# Fitting a minibinder to an Hpt domain

How can a small protein grip a surface that is greasy in the middle and polar around the edges? On this Hpt domain-containing protein from a Campylobacteraceae bacterium, a phenylalanine, leucines and methionines lay among glutamates, a histidine, an asparagine and exposed backbone. A partner had to cover the hydrocarbon without leaving those polar groups unsatisfied.

The target sequence: MKIDIESLAAKLGFENEEVAMLLEMFLETAHASMQALKVAIEMDDFDAIREHAHSIKGSAANLTLEPLYLAAKTLEEAAKAQQAIDYMQHYAQLEALISEISVPEVI

The starting minibinder, 78 residues long: PTRESLKNLTDEELEELAKKMFERHAVHRAKRLGMDPEEYIRQGFEEYEEAKANGEKVDSSLPGSALGDIFEARKKAQ

Folding the sequences together gives this model.
Amino acid sequence: MKIDIESLAAKLGFENEEVAMLLEMFLETAHASMQALKVAIEMDDFDAIREHAHSIKGSAANLTLEPLYLAAKTLEEAAKAQQAIDYMQHYAQLEALISEISVPEVI
Amino acid sequence: PTRESLKNLTDEELEELAKKMFERHAVHRAKRLGMDPEEYIRQGFEEYEEAKANGEKVDSSLPGSALGDIFEARKKAQ
Repeated sequence: MKIDIESLAAKLGFENEEVAMLLEMFLETAHASMQALKVAIEMDDFDAIREHAHSIKGSAANLTLEPLYLAAKTLEEAAKAQQAIDYMQHYAQLEALISEISVPEVI
Repeated sequence: PTRESLKNLTDEELEELAKKMFERHAVHRAKRLGMDPEEYIRQGFEEYEEAKANGEKVDSSLPGSALGDIFEARKKAQ
């Protein structure tokens, strides 16, 4: 997903540099959760899929990253119900949304 | 505050700054949720302090997770 730092900062009540810092931490944590999620999908471990999707959902909610929140929520709910969906397709959607997030180097 | 200004803060000073940031955030977040900002703040502090006492992180669905995230991000900026 594309992020306008200035708009997001105003929405969340932060300064631009503060939002940039929070996004950097979010990306670091999200990349770790995505790696664990991929393994969980390959192992057909529904509890682990749900756990890691829940983590991404919560972090996205804290920053009001709506597309990412909704994609993670869908995956969490499917795993909780052990639905026979294409988990790797949904993983790829999450990965694409995250990969479009960039944090400006400059303040 | 900037990343440069964070290099010399103690953990206590960083935590105080994170709480101030969380309070600003809580005004905006509680409004979006239709919740009383003071209640959001109180709940977040309670969850954060309880998790800290247990050496744990606040569950990502709870208000206190935002406070924890802010503190950790500020600490990493050092």

Every structure and binding change here came from a computational prediction, not from an experiment. Each candidate carried one mutation and was compared with the baseline, the best design up to that point.

## S61H

We began with binder Ser61, a loop residue that only grazed the target's His54. The interaction made by the S61H variant was predicted to lose strength against the baseline. The model could not place this candidate reliably, perhaps because a ring was too bulky for the loop.

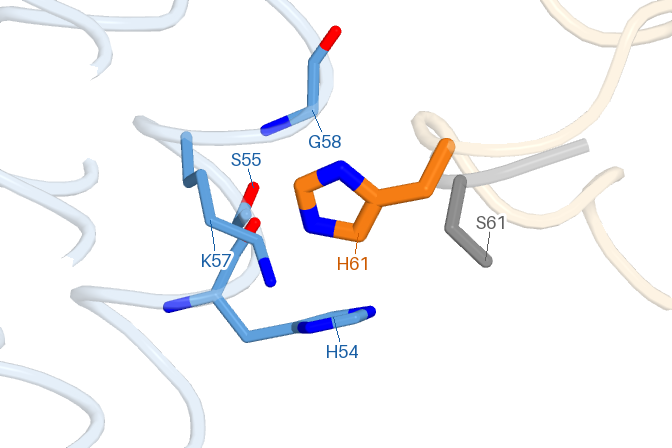
S61H laid onto the earlier pose near target His54, Ser55, Lys57 and Gly58, with the old side chain gray, the new one orange and target residues blue. Dashes in these pictures mark polar contacts in a single prediction; the description keeps to bonds found in a majority of the models.

## D59Y

In the same binder loop, Asp59 hydrogen-bonded to the target's His54. Introduced into the binder, D59Y compromised the predicted affinity. No dependable complex emerged. A compact carboxylate suits a histidine partner, and tyrosine probably could not put its hydroxyl in the same place.

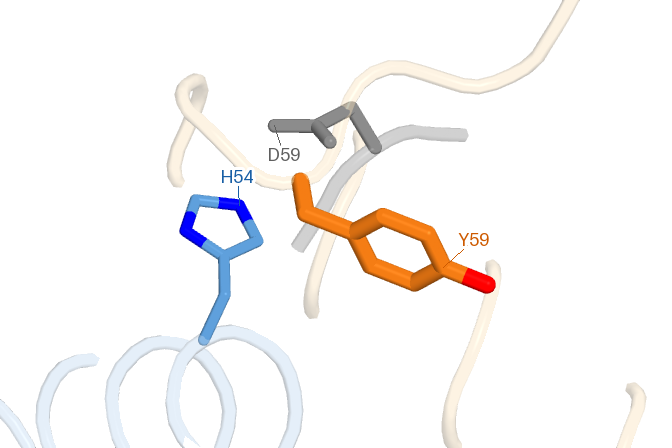
D59Y beside target His54.

## H28D

On binder helix 2, His28 rested against the target's Leu12 and Gly13. Introducing H28D lowered the predicted affinity for the target. The binding geometry became uncertain. Plausibly, a short, charged side chain was a poor substitute for a flat ring on this uncharged surface.

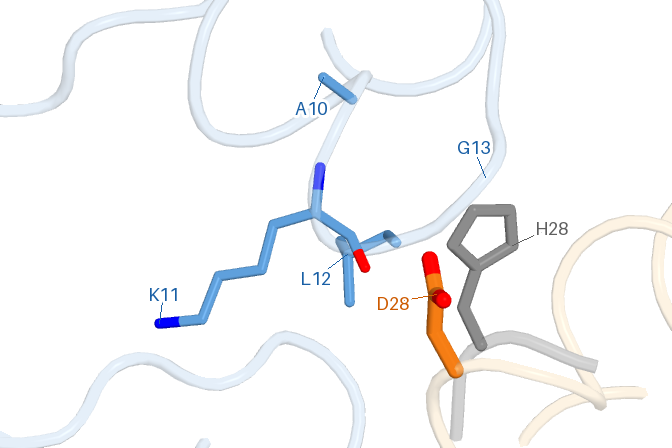
H28D laid onto the earlier pose, with target Ala10, Lys11, Leu12 and Gly13.

## R29M

Next door, binder Arg29 donated a hydrogen bond to the backbone of target Ala61. The R29M variant was predicted to bind about as strongly as the baseline, and was not kept.

Methionine only brushed target Leu12. The binder's amino terminus gained contacts, including a salt bridge from Arg3 to target Glu28, while binder Ser60, Asp69 and Ile70 each lost one. The arginine's hydrogen bond seemed dispensable, or these shifts offset its loss.

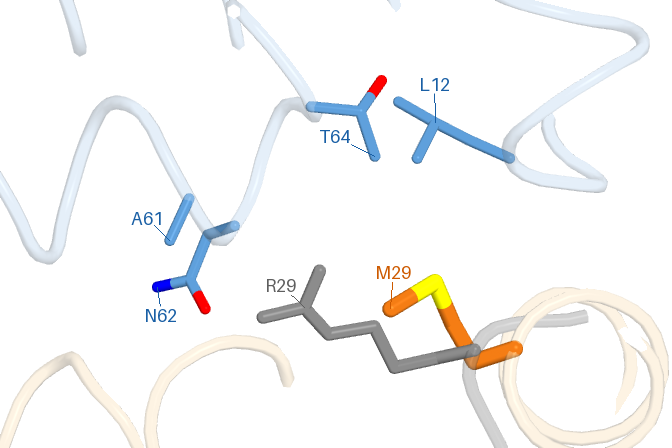
R29M among target Leu12, Ala61, Asn62 and Thr64.

## R24H

Binder Arg24, also on helix 2, formed a salt bridge with target Glu18. With R24H in the binder, the predicted affinity suffered. The model settled on no trustworthy arrangement. Histidine, shorter and mostly neutral, presumably could not sustain the ion pair.

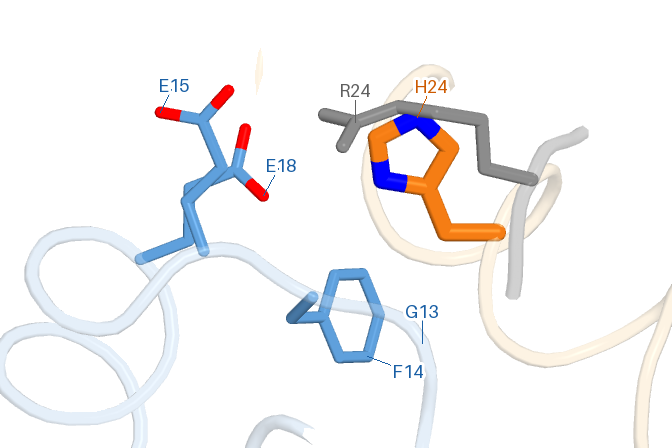
R24H near target Gly13, Phe14, Glu15 and Glu18.

## I70A

On binder helix 4, Ile70 lay against the target's Phe14 and Leu22. Introducing I70A reduced the predicted affinity and left the docking in doubt. Trimming the side chain to a methyl group probably opened a gap over the hydrophobic patch.

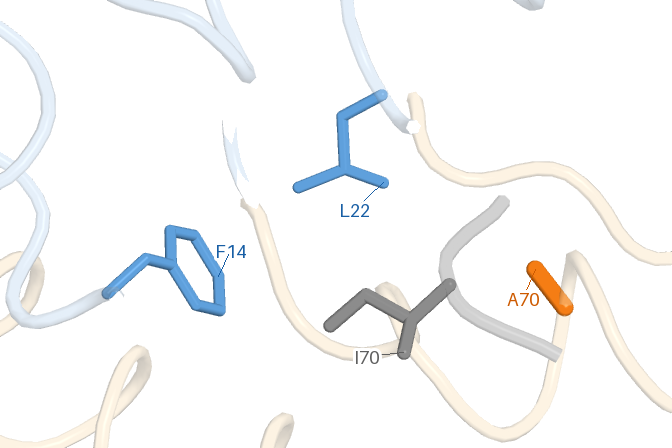
I70A laid onto the earlier pose, facing target Phe14 and Leu22.

## R24D

We returned to binder Arg24 and its salt bridge with target Glu18. The R24D variant's interaction was computed to be weaker than the baseline's. No credible pose was found. Aspartate would face a like charge, and together with the histidine result this suggested a need for a long, positive side chain.

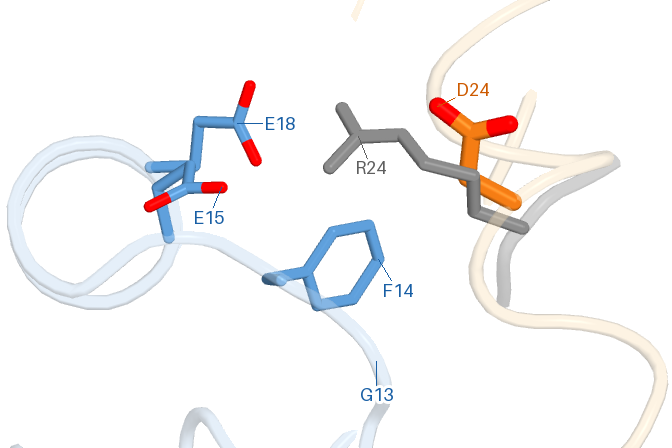
R24D laid onto the earlier pose, with target Gly13, Phe14, Glu15 and Glu18.

## A66M

Binder Ala66, on helix 4, made only glancing contact with target Asn62. Placed in the binder, A66M improved the predicted affinity, and this candidate became the baseline.

Met66 nestled against target Phe14 and Asn62, so its flexible, nonpolar chain probably filled space that alanine had left empty. Binder His25 also gained a hydrogen bond to the backbone of target Leu12, although binder Ile70 and Ala73 lost touch with target Leu22.

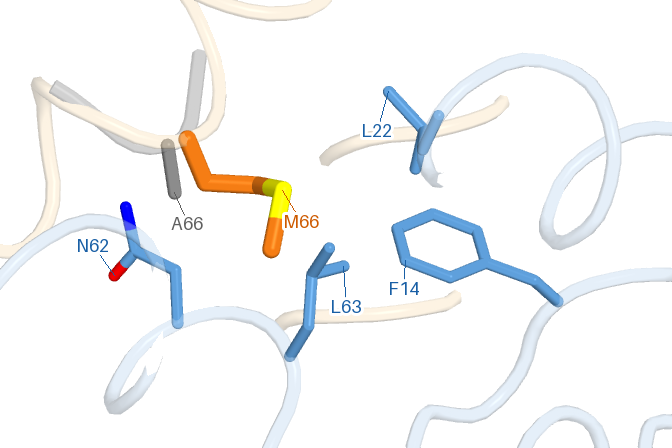
A66M among target Phe14, Leu22, Asn62 and Leu63.

## R32V

Binder Arg32, on helix 2, leaned on target Lys11, bringing two positive charges close. Introducing R32V left the predicted affinity about the same, and the baseline stood. Valine made no lasting contact with the target. Any relief from repulsion may have been cancelled by lost packing.

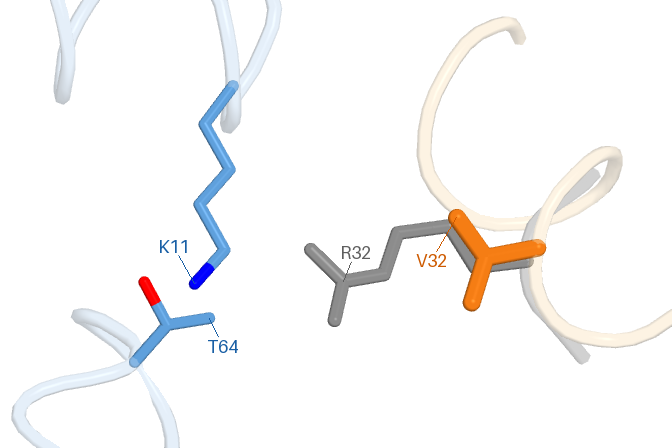
R32V near target Lys11 and Thr64.

## A73Q

Binder Ala73, on helix 4, sat against the target's Met21. The interaction made by the A73Q variant lost predicted strength relative to the baseline. Its placement was unreliable, possibly because a longer, polar side chain fitted badly against the methionine.

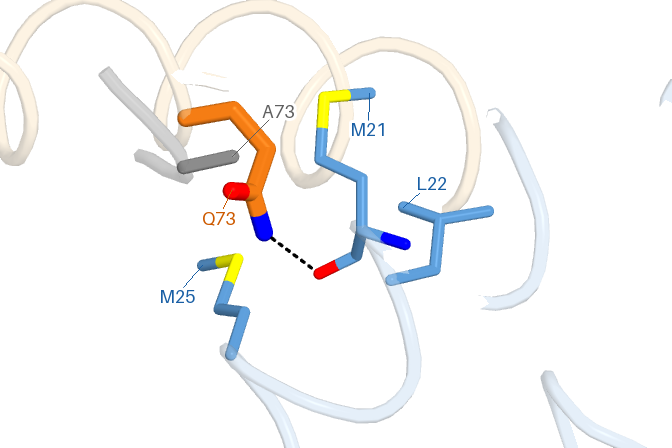
A73Q facing target Met21, Leu22 and Met25.

## D59F

Binder Asp59 still held its hydrogen bond to target His54. Introduced into the binder, D59F severely compromised the predicted affinity. The model offered no convincing complex. Phenylalanine cannot make that bond, and with both aromatic replacements faring poorly, a small polar acceptor seemed to be the better fit.

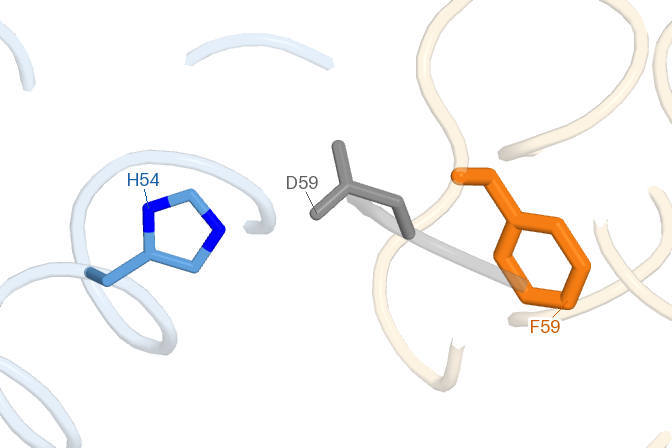
D59F beside target His54.

## S65L

On binder helix 4, Ser65 hydrogen-bonded to target Asn62. Introducing S65L sharply lowered the predicted affinity. The pose could no longer be trusted. Leucine removed the hydroxyl and added bulk beside a polar amide, and either change could have been responsible.

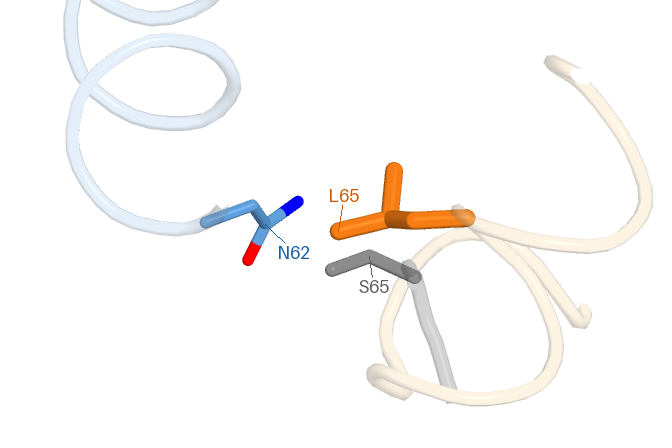
S65L beside target Asn62.

## H25Q

Binder His25, on helix 2, touched target Phe14 and hydrogen-bonded to the backbone of target Leu12. The H25Q variant was predicted to bind far more weakly than the baseline. No well-defined docking remained. Glutamine can also form hydrogen bonds, so the missing feature was probably the ring against Phe14.

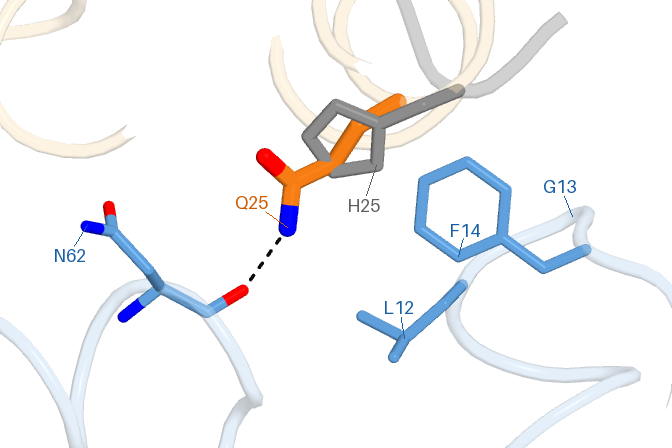
H25Q among target Leu12, Gly13, Phe14 and Asn62.

## T2N

Near the binder's amino terminus, the loop residue Thr2 scarcely reached target Met21. Introduced into the binder, T2N greatly improved the predicted affinity, and it joined A66M in the baseline.

Asn2 itself had no persistent contact with the target. Elsewhere, binder Met21 met target Leu22, binder Ala77 met target Met21, and binder His28 hydrogen-bonded to the backbone of target Ala10, while binder Pro1 left target Glu18. The effect may have been indirect, but these contacts did not explain how it arose.

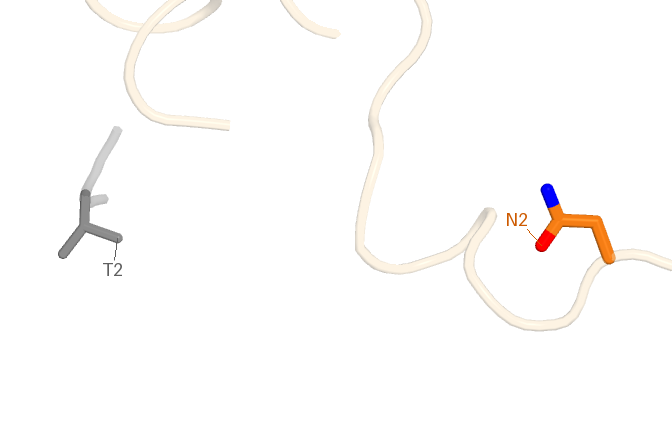
T2N with the old binder laid onto the new pose, and no target residue close enough to be drawn.

## A73Q on the T2N/A66M baseline

Binder Ala73 now lay against both Met21 and Met25 of the target. Introducing A73Q here greatly reduced the predicted affinity.

Glutamine touched target Met21, Leu22 and Met25, but binder Arg74 and Ala77 both lost contact with target Met21. The larger side chain may have propped the helices apart while putting an amide in greasy surroundings. Touching more residues did not amount to fitting better.

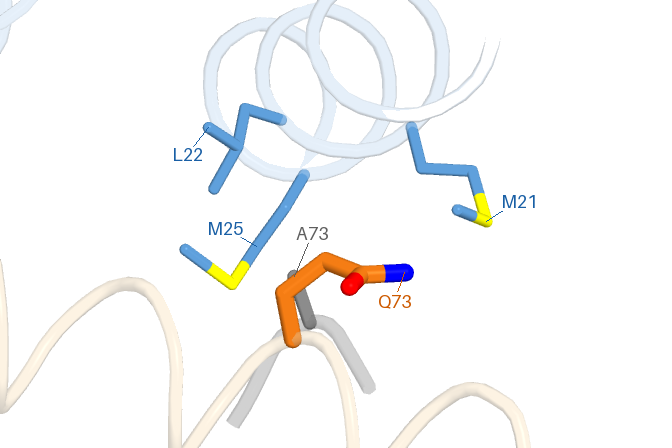
A73Q against target Met21, Leu22 and Met25.

## H25Y

We came back to binder His25, with its contact to target Phe14 and its hydrogen bond to the backbone of target Leu12. The interaction made by the H25Y variant gained predicted strength over the baseline, and the mutation was carried forward.

Tyr25 packed against target Leu12, Phe14 and Asn62, and its hydrogen bond went to the backbone of Asn62. Binder Arg24 gained a bond to the backbone of target Gly13, while binder His28 lost its bond to Ala10 and binder Ile70 slipped away from Phe14. Set beside glutamine and histidine, tyrosine suggested that this position rewarded a broad aromatic ring with a polar tip.

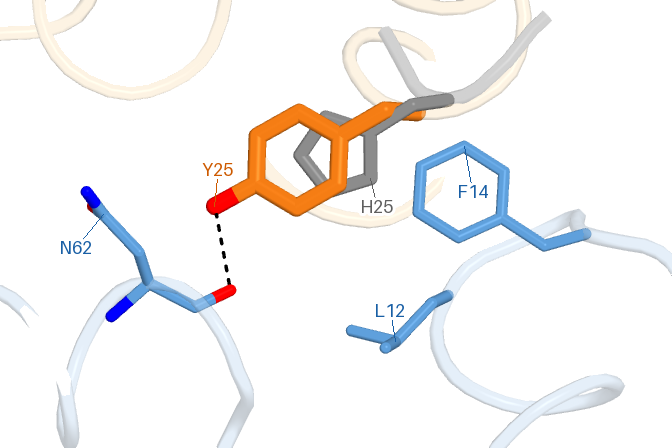
H25Y among target Leu12, Phe14 and Asn62.

## S61N

In the binder loop, Ser61 still only skimmed target His54. Introduced into the binder, S61N roughly conserved the predicted affinity and was not adopted.

Asn61 lay against target His54 and hydrogen-bonded to both its side chain and its backbone, and binder Ser60 gained a bond to the backbone of target Ser55. These extra bonds may have done little more than replace bonds to water.

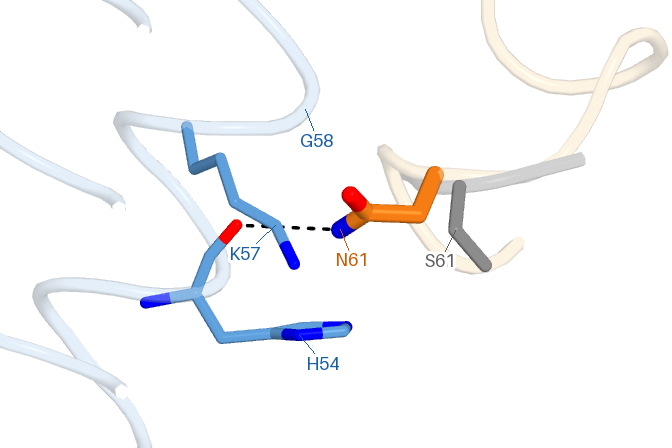
S61N near target His54, Lys57 and Gly58.

## S61L

The baseline therefore kept binder Ser61 and its faint contact with target His54. Introducing S61L lowered the predicted affinity a great deal.

Leu61 only grazed target Ser59 and Leu63. Binder Ser60 lost its bond to the backbone of target His54, binder Tyr25 stopped packing against target Asn62, and binder Ala77 left target Met21. The binder appeared to have shifted. Taken together, the variants suggested that position 61 accepted small polar residues but neither a ring nor a bulky hydrophobe.

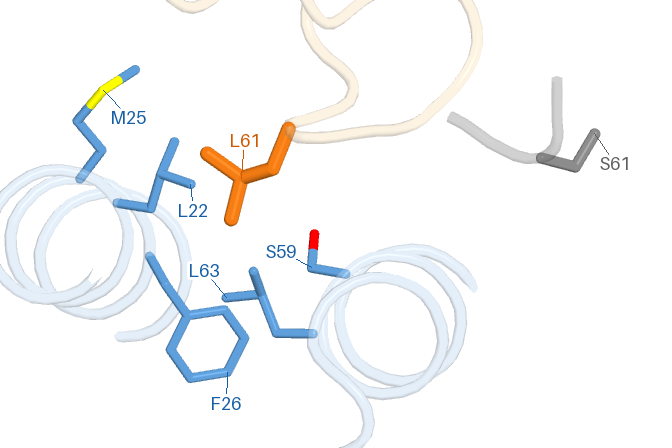
S61L with the old binder laid onto the new pose, among target Leu22, Met25, Phe26, Ser59 and Leu63.

## T2N/H25Y/A66M

The best design overall was T2N/H25Y/A66M. It was predicted to bind far better than the starting minibinder, with a confidently modelled interface.

Its sequence: PNRESLKNLTDEELEELAKKMFERYAVHRAKRLGMDPEEYIRQGFEEYEEAKANGEKVDSSLPGSMLGDIFEARKKAQ

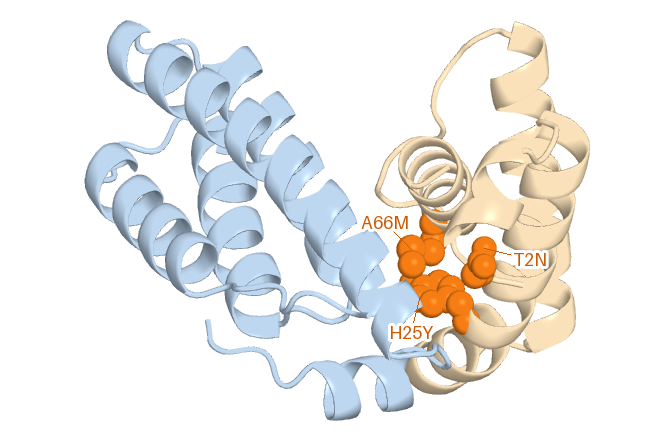
The whole final complex, with the target pale blue, the binder pale orange and the side chains that differ from the start as orange spheres.

## What the target asked of a binder

The predictions favored close cover of the target's Phe14 and Asn62, with a polar-tipped aromatic ring at binder position 25 and a flexible hydrophobe at 66. Binder Met21 added cover over Phe14 and Leu22, though it was never varied. They also favored histidine's ring at 28 against target Leu12 and Gly13, and a small alanine at 73 against the target's methionines. Isoleucine was preferred to alanine at 70 early on, although its direct contacts later faded.

Around that core, the predictions favored matched polar partners on the binder: a long cation at 24 for target Glu18, aspartate at 59 for target His54, and serine at 65 for target Asn62. Binder Arg74 and Lys76 supplied untested salt bridges to target Glu18 and Glu28. Asparagine was favored at binder position 2 for reasons that remained unclear, while positions 29 and 32 each tolerated a neutral replacement.

The changes to avoid, on these predictions, were aromatic rings at binder position 59, bulk at 61, 65 or 73, and loss of the charge at 24 or the rings at 25 and 28. Added size was favored where it seemed to fill space beside Phe14, while the polar rim was best served by compact side chains and complementary charge.